# Exploring a minibinder's interface with an EthD domain-containing protein

The target is an EthD domain-containing protein from leotiomyceta.

Target sequence: MPVVTTVMYPNEDDATFDLKYYTETHMALVDKHWKELGLIGWSISNGHPSGTKPLYSVACTLVWQSREHAEKAMAHESTQQVFGDVPNFSNKEPILLAGDVVKTSGLPEL

Starting minibinder: SNHTISASGIMKDNQKGKQLVKDYKARIGDENVASVEKYIVLSPETPYLRVEIDDKKAGEKQVFKIVL

Modelled complex:
């Protein structure tokens, strides 16, 4: 059963975020290390102000082949390289939300 | 289950797990460890790093938990 992890970067007043580096360089590193560990794919969204400042400026949703794949990947030695790259594009530490896929609609089957 | 954790917390606990495995192998001998598996387990109560060591001398997997 596929699972989802979501990585969210806080949008504090002094937050800086290099979206070009993130989407081009950092995600290439993610693909390099995590695809072979069961990462199916990912999607990045950028927060839009709509009357209030969003709490998170950027979020990445990652889909894994299984809960075990995601749990092993987070504990794998290569994950130090992925999370160690964060200072190259963000001055804020991300927060990770992990959960099982409860329901899907309107998307390709995983 | 749904839980949040910081990237630095994961990295810190992975380092502890690496040290745990190193110390275990030093005590038992590398040749007696068939495999090591590690998992960052996100549970509703307390997330933890789970380390499973396949110890040939013990005849069963040895399981350790490091609380994030």
């Amino acid at each position: 059963m596929p699972v989802v992890t979501t990585v969210m970067y806080p949008n504090e007043d002094d937050a800086t975020f290099d979206l070009k580096y993130y989407t081009e360089t950092h995600m290439a590193l993610v693909d390099k290390h995590w695809k072979e560990l069961g990462l199916i794919g990912w999607s990045i969204s950028n927060g839009h102000p709509s009357g209030t400042k969003p709490l998170y400026s950027v979020a990445c949703t990652l889909v894994w082949q299984s809960r075990e794949h995601a749990e092993k990947a987070m504990a794998h030695e290569s994950t130090q390289q992925v999370f160690g790259d964060v200072p190259n594009f963000s001055n804020k530490e991300p927060i990770l939300l992990a959960g099982d896929v409860v329901k899907t609609s309107g998307l390709p089957e995983l | 289950s749904n839980h949040t954790i910081s990237a630095s917390g994961i990295m810190k606990d992975n380092q502890k797990g690496k040290q745990l495995v190193k110390d275990y192998k030093a005590r038992i001998g590398d040749e007696n460890v068939a495999s090591v598996e590690k998992y960052i387990v996100l549970s509703p109560e307390t997330p933890y790093l789970r380390v499973e060591i396949d110890d040939k001398k013990a005849g069963e997997k040895q399981v350790f938990k490091i609380v994030l």

All structures and outcomes here are computed, not measured, so real binding may differ.

## 1. Positions 10, 11 and 42

Is the I10V, M11F, L42Y variant worse at binding than the starting design, our baseline?

Prediction: Yes, far worse. In the baseline, the binder's first helix rests I10 and M11 against target F83, while its loop residue L42 touches target A98. The variant has no reliable placement on the target, so its contacts cannot explain the decline.

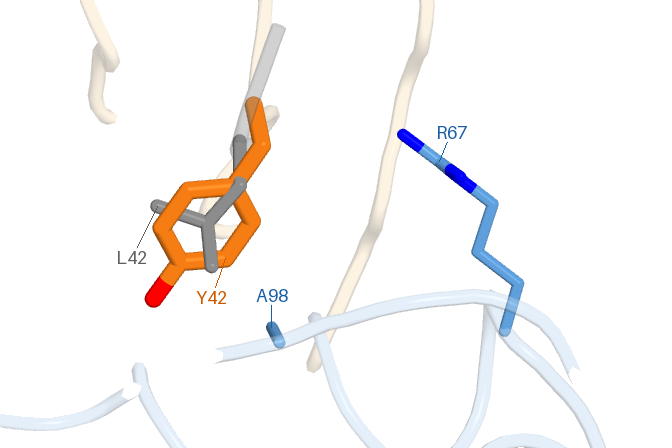
L42Y overlaid on the baseline pose near target R67 and A98, with the old side chain gray, the new one orange and target residues blue. In every panel, a dashed line is a polar contact in that particular model; the description keeps to bonds found in a majority of the models.

## 2. Positions 7, 11, 14 and 41

Would dropping the A7E, M11A, N14I, V41D variant mean missing a better binder?

Prediction: No, binding declines sharply. No convincing complex emerges. A7E may push a charge against nonpolar target F83 and P94, while isoleucine cannot reproduce the side-chain hydrogen bond from binder N14 to the backbone of target M74.

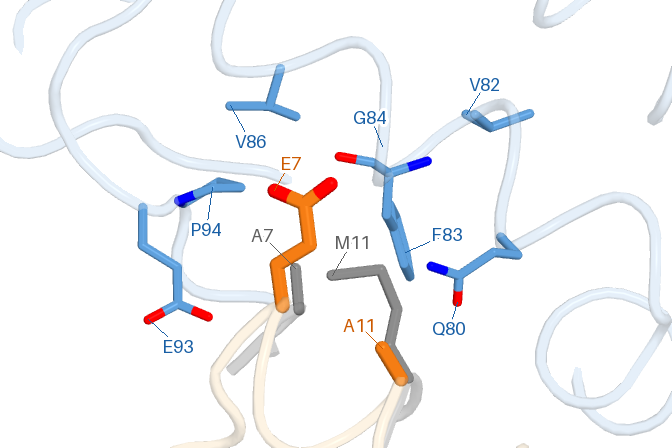
A7E and M11A overlaid on the baseline pose near target Q80, F83 and P94.

## 3. Positions 1, 7, 10 and 14

My budget only covers improved binding. Does the S1K, A7E, I10K, N14D variant qualify?

Prediction: It doesn't; binding falls steeply. Binder A7 and I10, which both touch target F83, become charged, and the binding geometry is now uncertain. Shielding a charge from water is costly, which may make this patch a poor home for either.

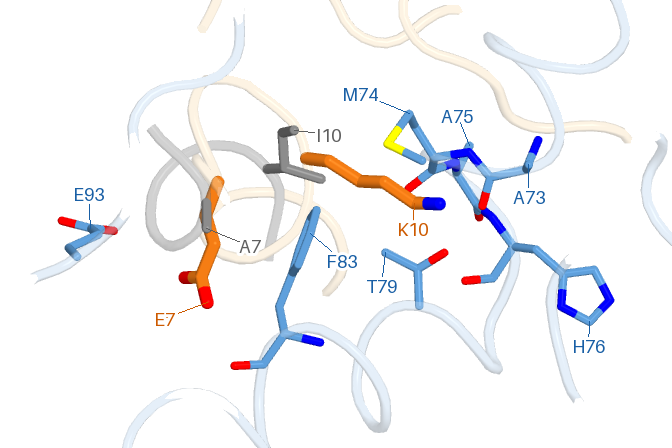
I10K and A7E overlaid on the baseline pose near target M74, F83 and E93.

## 4. Positions 2, 7, 42 and 49

Does the N2Q, A7G, L42M, L49I variant bind worse than the baseline?

Prediction: Yes, much worse. These replacements look mild, yet leave no dependable pose. One possible cause is A7G, which removes the methyl group facing target F83 and P94 and could loosen the binder's helix.

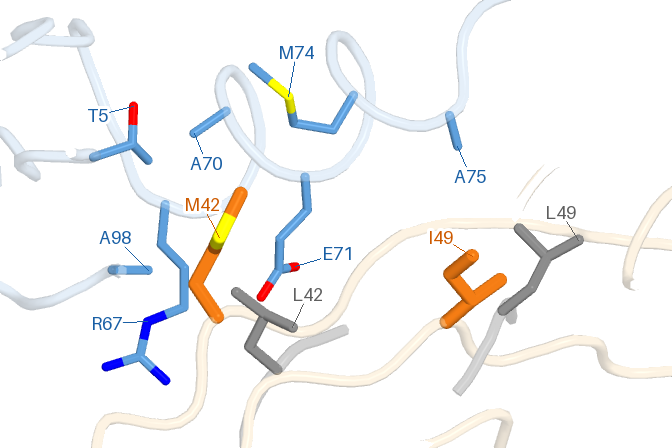
L42M and L49I with target R67, E71, A75 and A98.

## 5. Positions 5, 7, 38 and 39

If I skip the I5Y, A7L, K38W, Y39R variant, do I miss a better binder?

Prediction: No, binding is far weaker. Where this variant sits is unclear. Leucine may crowd the space binder A7 occupies, and Y39R trades a ring lying against target E68, E71 and K72 for a flexible, charged chain.

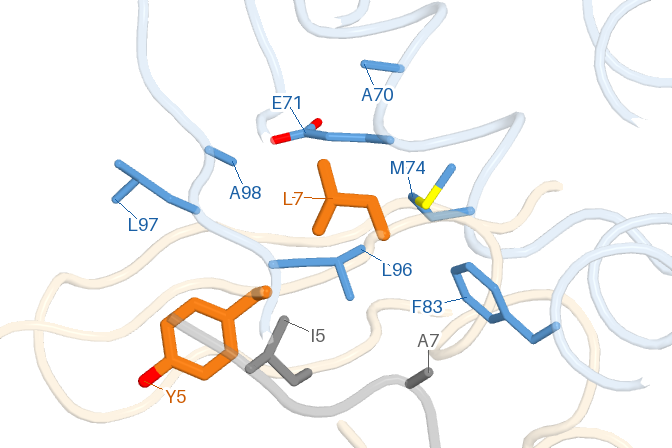
A7L and I5Y overlaid on the baseline pose near target M74, F83 and L96.

## 6. Positions 3, 39, 41 and 66

Does the H3Y, Y39Q, V41D, I66V variant qualify as an improvement?

Prediction: It doesn't; binding goes down. Binder Y3 preserves the backbone hydrogen bond to target A98. Binder Q39 gains a hydrogen bond to target E71 but loses the ring's contact with target E68. Meanwhile, binder D41 brings a negative charge close to target E71. Lost packing and repulsion may outweigh the new bond.

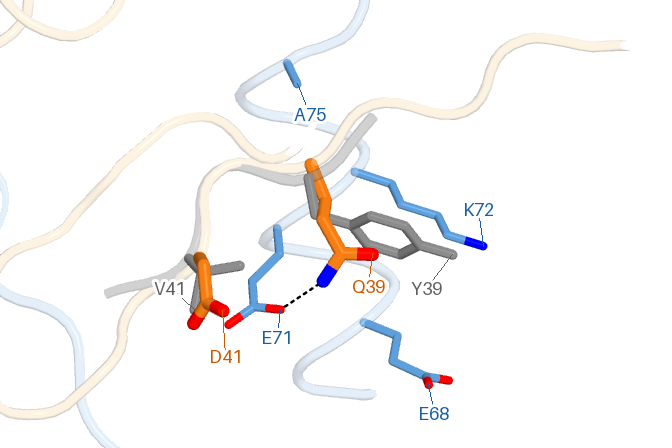
Y39Q and V41D with target E68, E71 and K72.

## 7. Positions 2, 7, 14 and 40

Is the N2M, A7F, N14W, I40F variant a weaker binder than the baseline?

Prediction: Yes, by a wide margin. Large rings replace binder A7, beside target F83, and binder N14 and I40, both beside target M74 and A75. Crowding is plausible, though there is no trustworthy complex to confirm it.

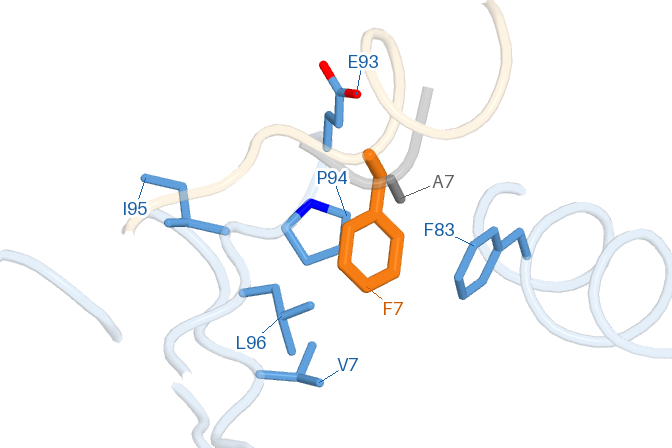
A7F with target F83, P94 and L96.

## 8. Positions 3, 38, 39 and 40

Would leaving out the H3Y, K38M, Y39L, I40F variant cost me a better binder?

Prediction: No, leave it out; binding drops heavily. The binder's second strand normally lies along a target helix, with binder I40 forming a backbone hydrogen bond to target E71. Reshaping consecutive side chains may spoil that fit, and the variant finds no clear alternative.

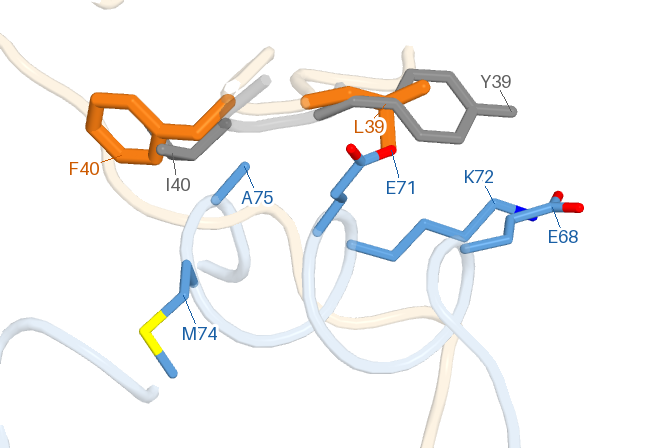
I40F and Y39L overlaid on the baseline pose near target E71, K72 and M74.

## 9. Positions 2, 38 and 39

I can only fund stronger binders. Does the N2S, K38V, Y39L variant make the cut?

Prediction: It doesn't; binding is much poorer. Its placement is unresolved. In the baseline, binder N2 has no consistent contact and K38 only grazes the target, so the lost Y39 ring is a natural suspect, although it is not tested alone.

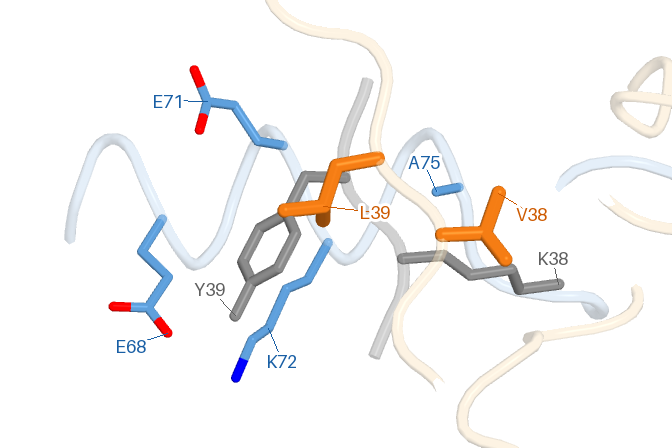
Y39L and K38V overlaid on the baseline pose near target E68, E71 and K72.

## 10. Positions 8, 13 and 39

Is the S8R, D13L, Y39F variant worse at binding than the baseline?

Prediction: No, it's far better, and all three replacements enter the new baseline. Binder F39 keeps the ring against target E68, E71 and K72 while shedding tyrosine's hydroxyl. Those charged residues have hydrocarbon stems, which can suit a nonpolar ring.

Binder R8 retains the backbone hydrogen bond to target E93 and exchanges serine's side-chain bond for packing. Position 13 makes no lasting contact either way, though leucine may stabilize the binder's helix. These modest contact changes do not fully explain the gain.

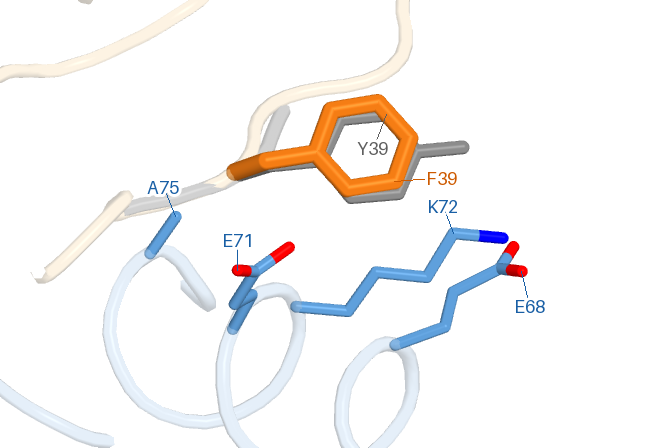
Y39F with target E68, E71, K72 and A75.

## 11. Positions 3, 8 and 37

Suppose I drop the H3L, R8E, E37I variant. Am I missing a better binder?

Prediction: No, binding declines greatly. The variant cannot be placed with confidence. E37I removes a salt bridge to target K72, and R8E would put an acid beside target E93, so a poorer charge match may contribute.

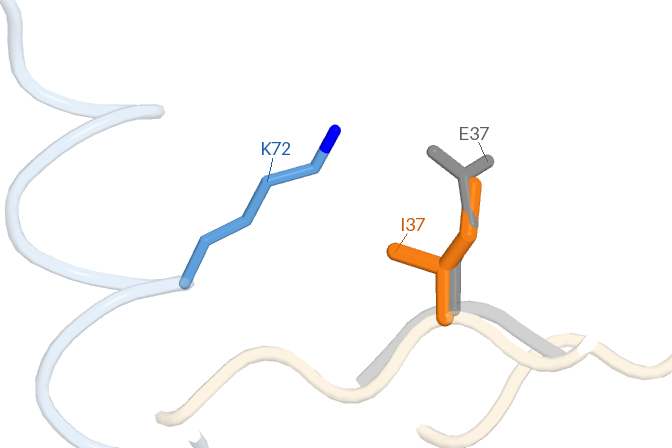
E37I overlaid on the baseline pose near target K72.

## 12. Positions 7, 8, 39 and 49

With room only for improvements, does the A7L, R8P, F39L, L49Y variant qualify?

Prediction: It doesn't; binding goes far down. Binder L7 keeps alanine's contacts, and Y49 now rests on target A75. However, binder P8 lacks a backbone NH and loses the hydrogen bond to target E93, while binder L39 no longer reaches target E68. These losses may outweigh new contacts from binder I5 and L42.

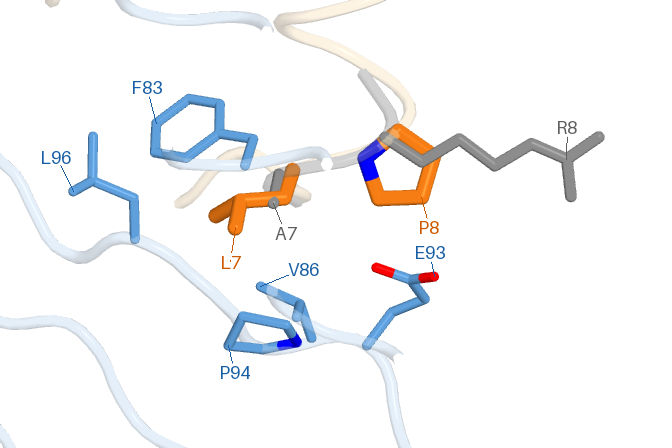
A7L and R8P with target F83, E93 and P94.

## 13. Positions 3, 14 and 37

Does the H3Y, N14M, E37L variant bind less well than the baseline?

Prediction: Yes, far less well. Binder M14 still touches target A75 but gives up the hydrogen bond to target M74, and E37L eliminates the salt bridge to target K72. Binder Y3 gains a backbone bond to target A98, apparently too little to offset those polar interactions.

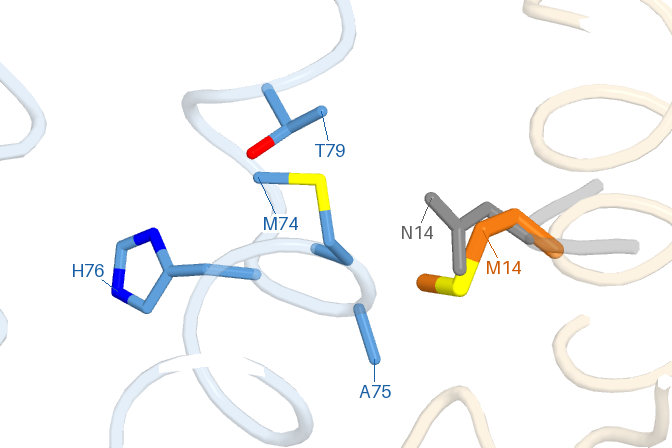
N14M with target M74, A75, H76 and T79.

## 14. Positions 1, 5, 10 and 11

Would cutting the S1L, I5F, I10V, M11F variant mean losing a better binder?

Prediction: No, binding declines. Binder F5 adds packing against target L96 and L97, but the shorter binder V10 loses target L96, and binder F11 touches target Q80 instead of F83. The backbone bond from binder A7 to target P94 also disappears, suggesting that the helix sits less snugly.

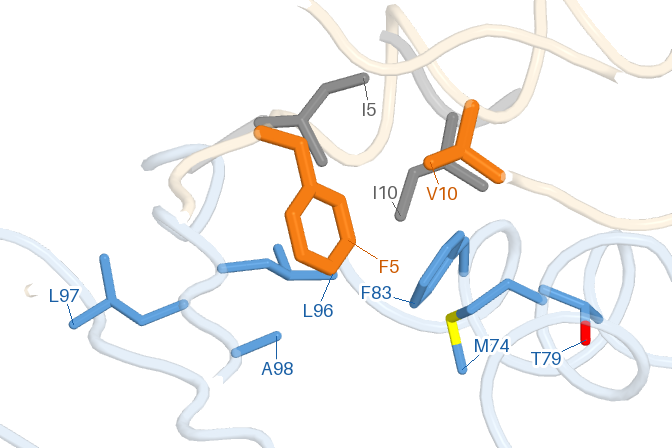
I5F and I10V with target F83, L96 and L97.

## 15. Positions 9, 15, 28 and 42

My budget is for better binders only. Does the G9D, Q15A, I28V, L42P variant qualify?

Prediction: It qualifies; binding goes up, and all four replacements join the baseline. Binder P42 keeps leucine's contact with target A98 and adds target E71, perhaps while stiffening its loop. Elsewhere, binder I10 reaches target M74, and binder R8 loses its backbone bond to target E93. The other new residues lie in the helix without consistent target contacts, but could help indirectly.

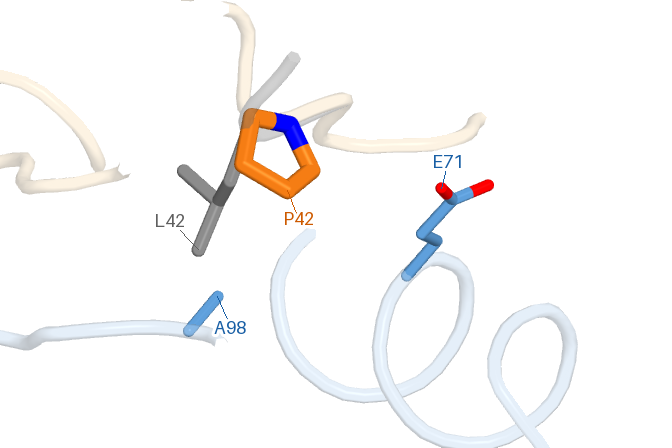
L42P with target E71 and A98.

## 16. Positions 3, 39 and 40

Is the H3Y, F39Q, I40F variant worse at binding than this baseline?

Prediction: Yes, much worse. Binder Y3 adds packing on target A98, but binder Q39 loses target E68. Binder F40 keeps isoleucine's partners, yet its bulk may disturb nearby packing: binder I10 loses target M74, and binder T4 loses target I95.

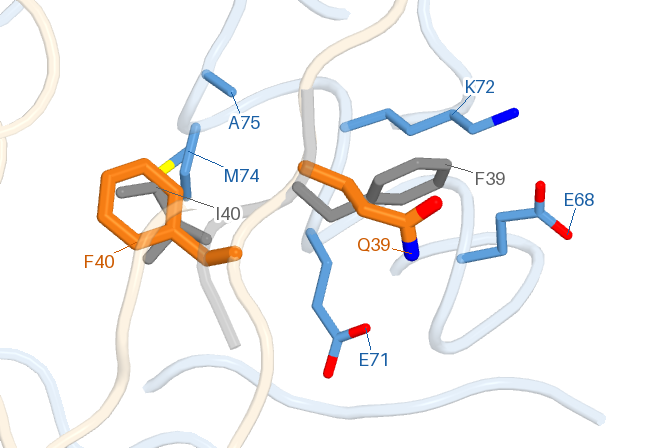
F39Q and I40F with target E68, E71, M74 and A75.

## 17. Positions 5, 37, 39 and 40

If the I5M, E37W, F39Y, I40H variant leaves the panel, do I miss a better binder?

Prediction: No, binding falls sharply. Backbone bonds at binder positions 5 and 40 survive. However, binder W37 touches target K72 without a salt bridge, and binder Y39 misses target E68. The more polar H40 may also suit target M74 and A75 less well than isoleucine.

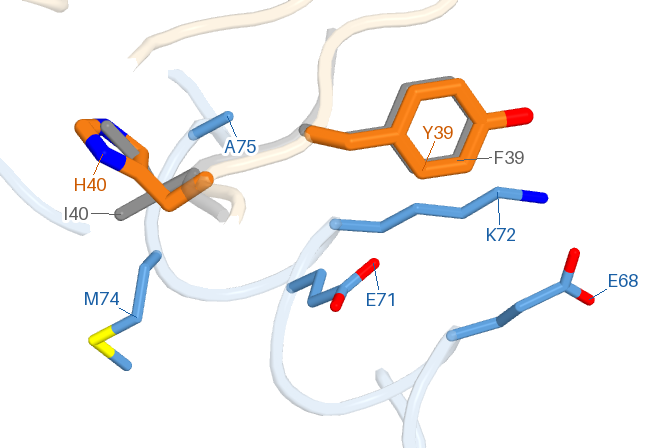
F39Y and I40H with target E68, K72, M74 and A75.

## 18. Positions 7, 8, 40 and 42

Does the A7R, R8H, I40P, P42A variant earn a place reserved for improved binding?

Prediction: It doesn't; binding is far weaker. No credible bound arrangement appears. Arginine is probably too large and polar for binder A7's spot by target F83 and P94, and I40P may distort the strand that hydrogen-bonds to target E71.

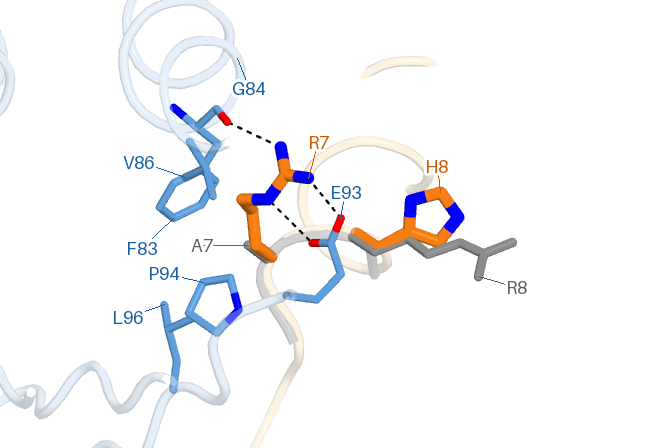
A7R and R8H with target F83, E93 and P94.

## 19. Positions 11, 15, 37 and 50

Is the M11Q, A15Q, E37D, R50K variant worse at binding than the baseline?

Prediction: No, they're comparable, and the baseline stays. Binder Q11 touches target F83 as methionine does, and binder D37 preserves the salt bridge to target K72. Binder positions 15 and 50 remain without steady contacts. Keeping the same interactions probably explains the tolerance.

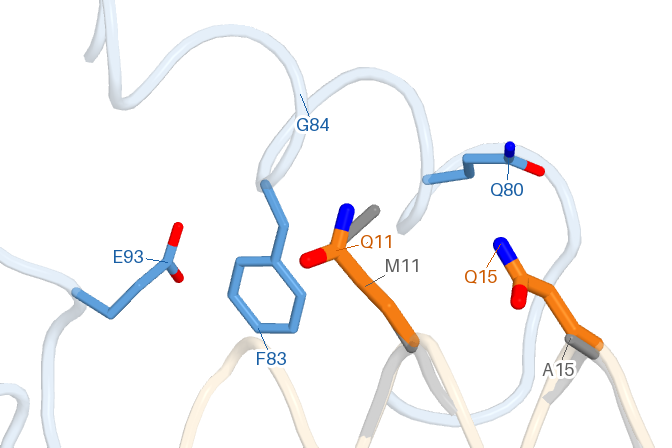
M11Q and A15Q with target Q80, F83, G84 and E93.

## What this target wants from a binder

The best design carries S8R, G9D, D13L, Q15A, I28V, Y39F and L42P. It has a confidently modelled interface and is predicted to bind far better than the start.

Final sequence: SNHTISARDIMKLNAKGKQLVKDYKARVGDENVASVEKFIVPSPETPYLRVEIDDKKAGEKQVFKIVL

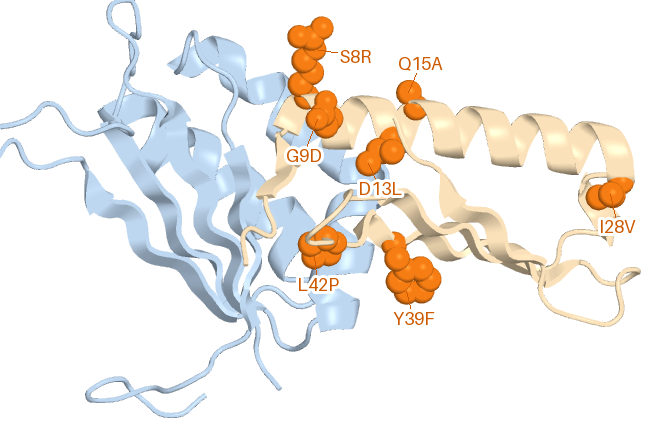
The final complex, with the target pale blue, the binder pale orange and side chains that differ from the start as orange spheres.

Because the replacements come in groups, preferences at single positions are inferences. The predictions favor a framework of backbone hydrogen bonds, joining binder H3, I5, A7 and I40 to target A98, L96, P94 and E71, respectively.

On the binder's first helix, they favor a small alanine at 7 against target F83 and P94, and isoleucine at 10 spanning target M74, F83 and L96. Asparagine at 14 supplies a hydrogen bond to the backbone of target M74, while position 11 appears to accept methionine or glutamine.

Along the binder's second strand, they favor an acid at 37 for target K72, phenylalanine at 39 across target E68, E71 and K72, and isoleucine at 40 against target M74 and A75. Proline suits the following loop at 42.

The predictions disfavor variants that replace binder A7 or N14, remove the acid at 37 or the ring at 39, or put an aromatic residue or proline at 40. They also argue against adding acids at binder positions 8 and 41, beside target E93 and E71.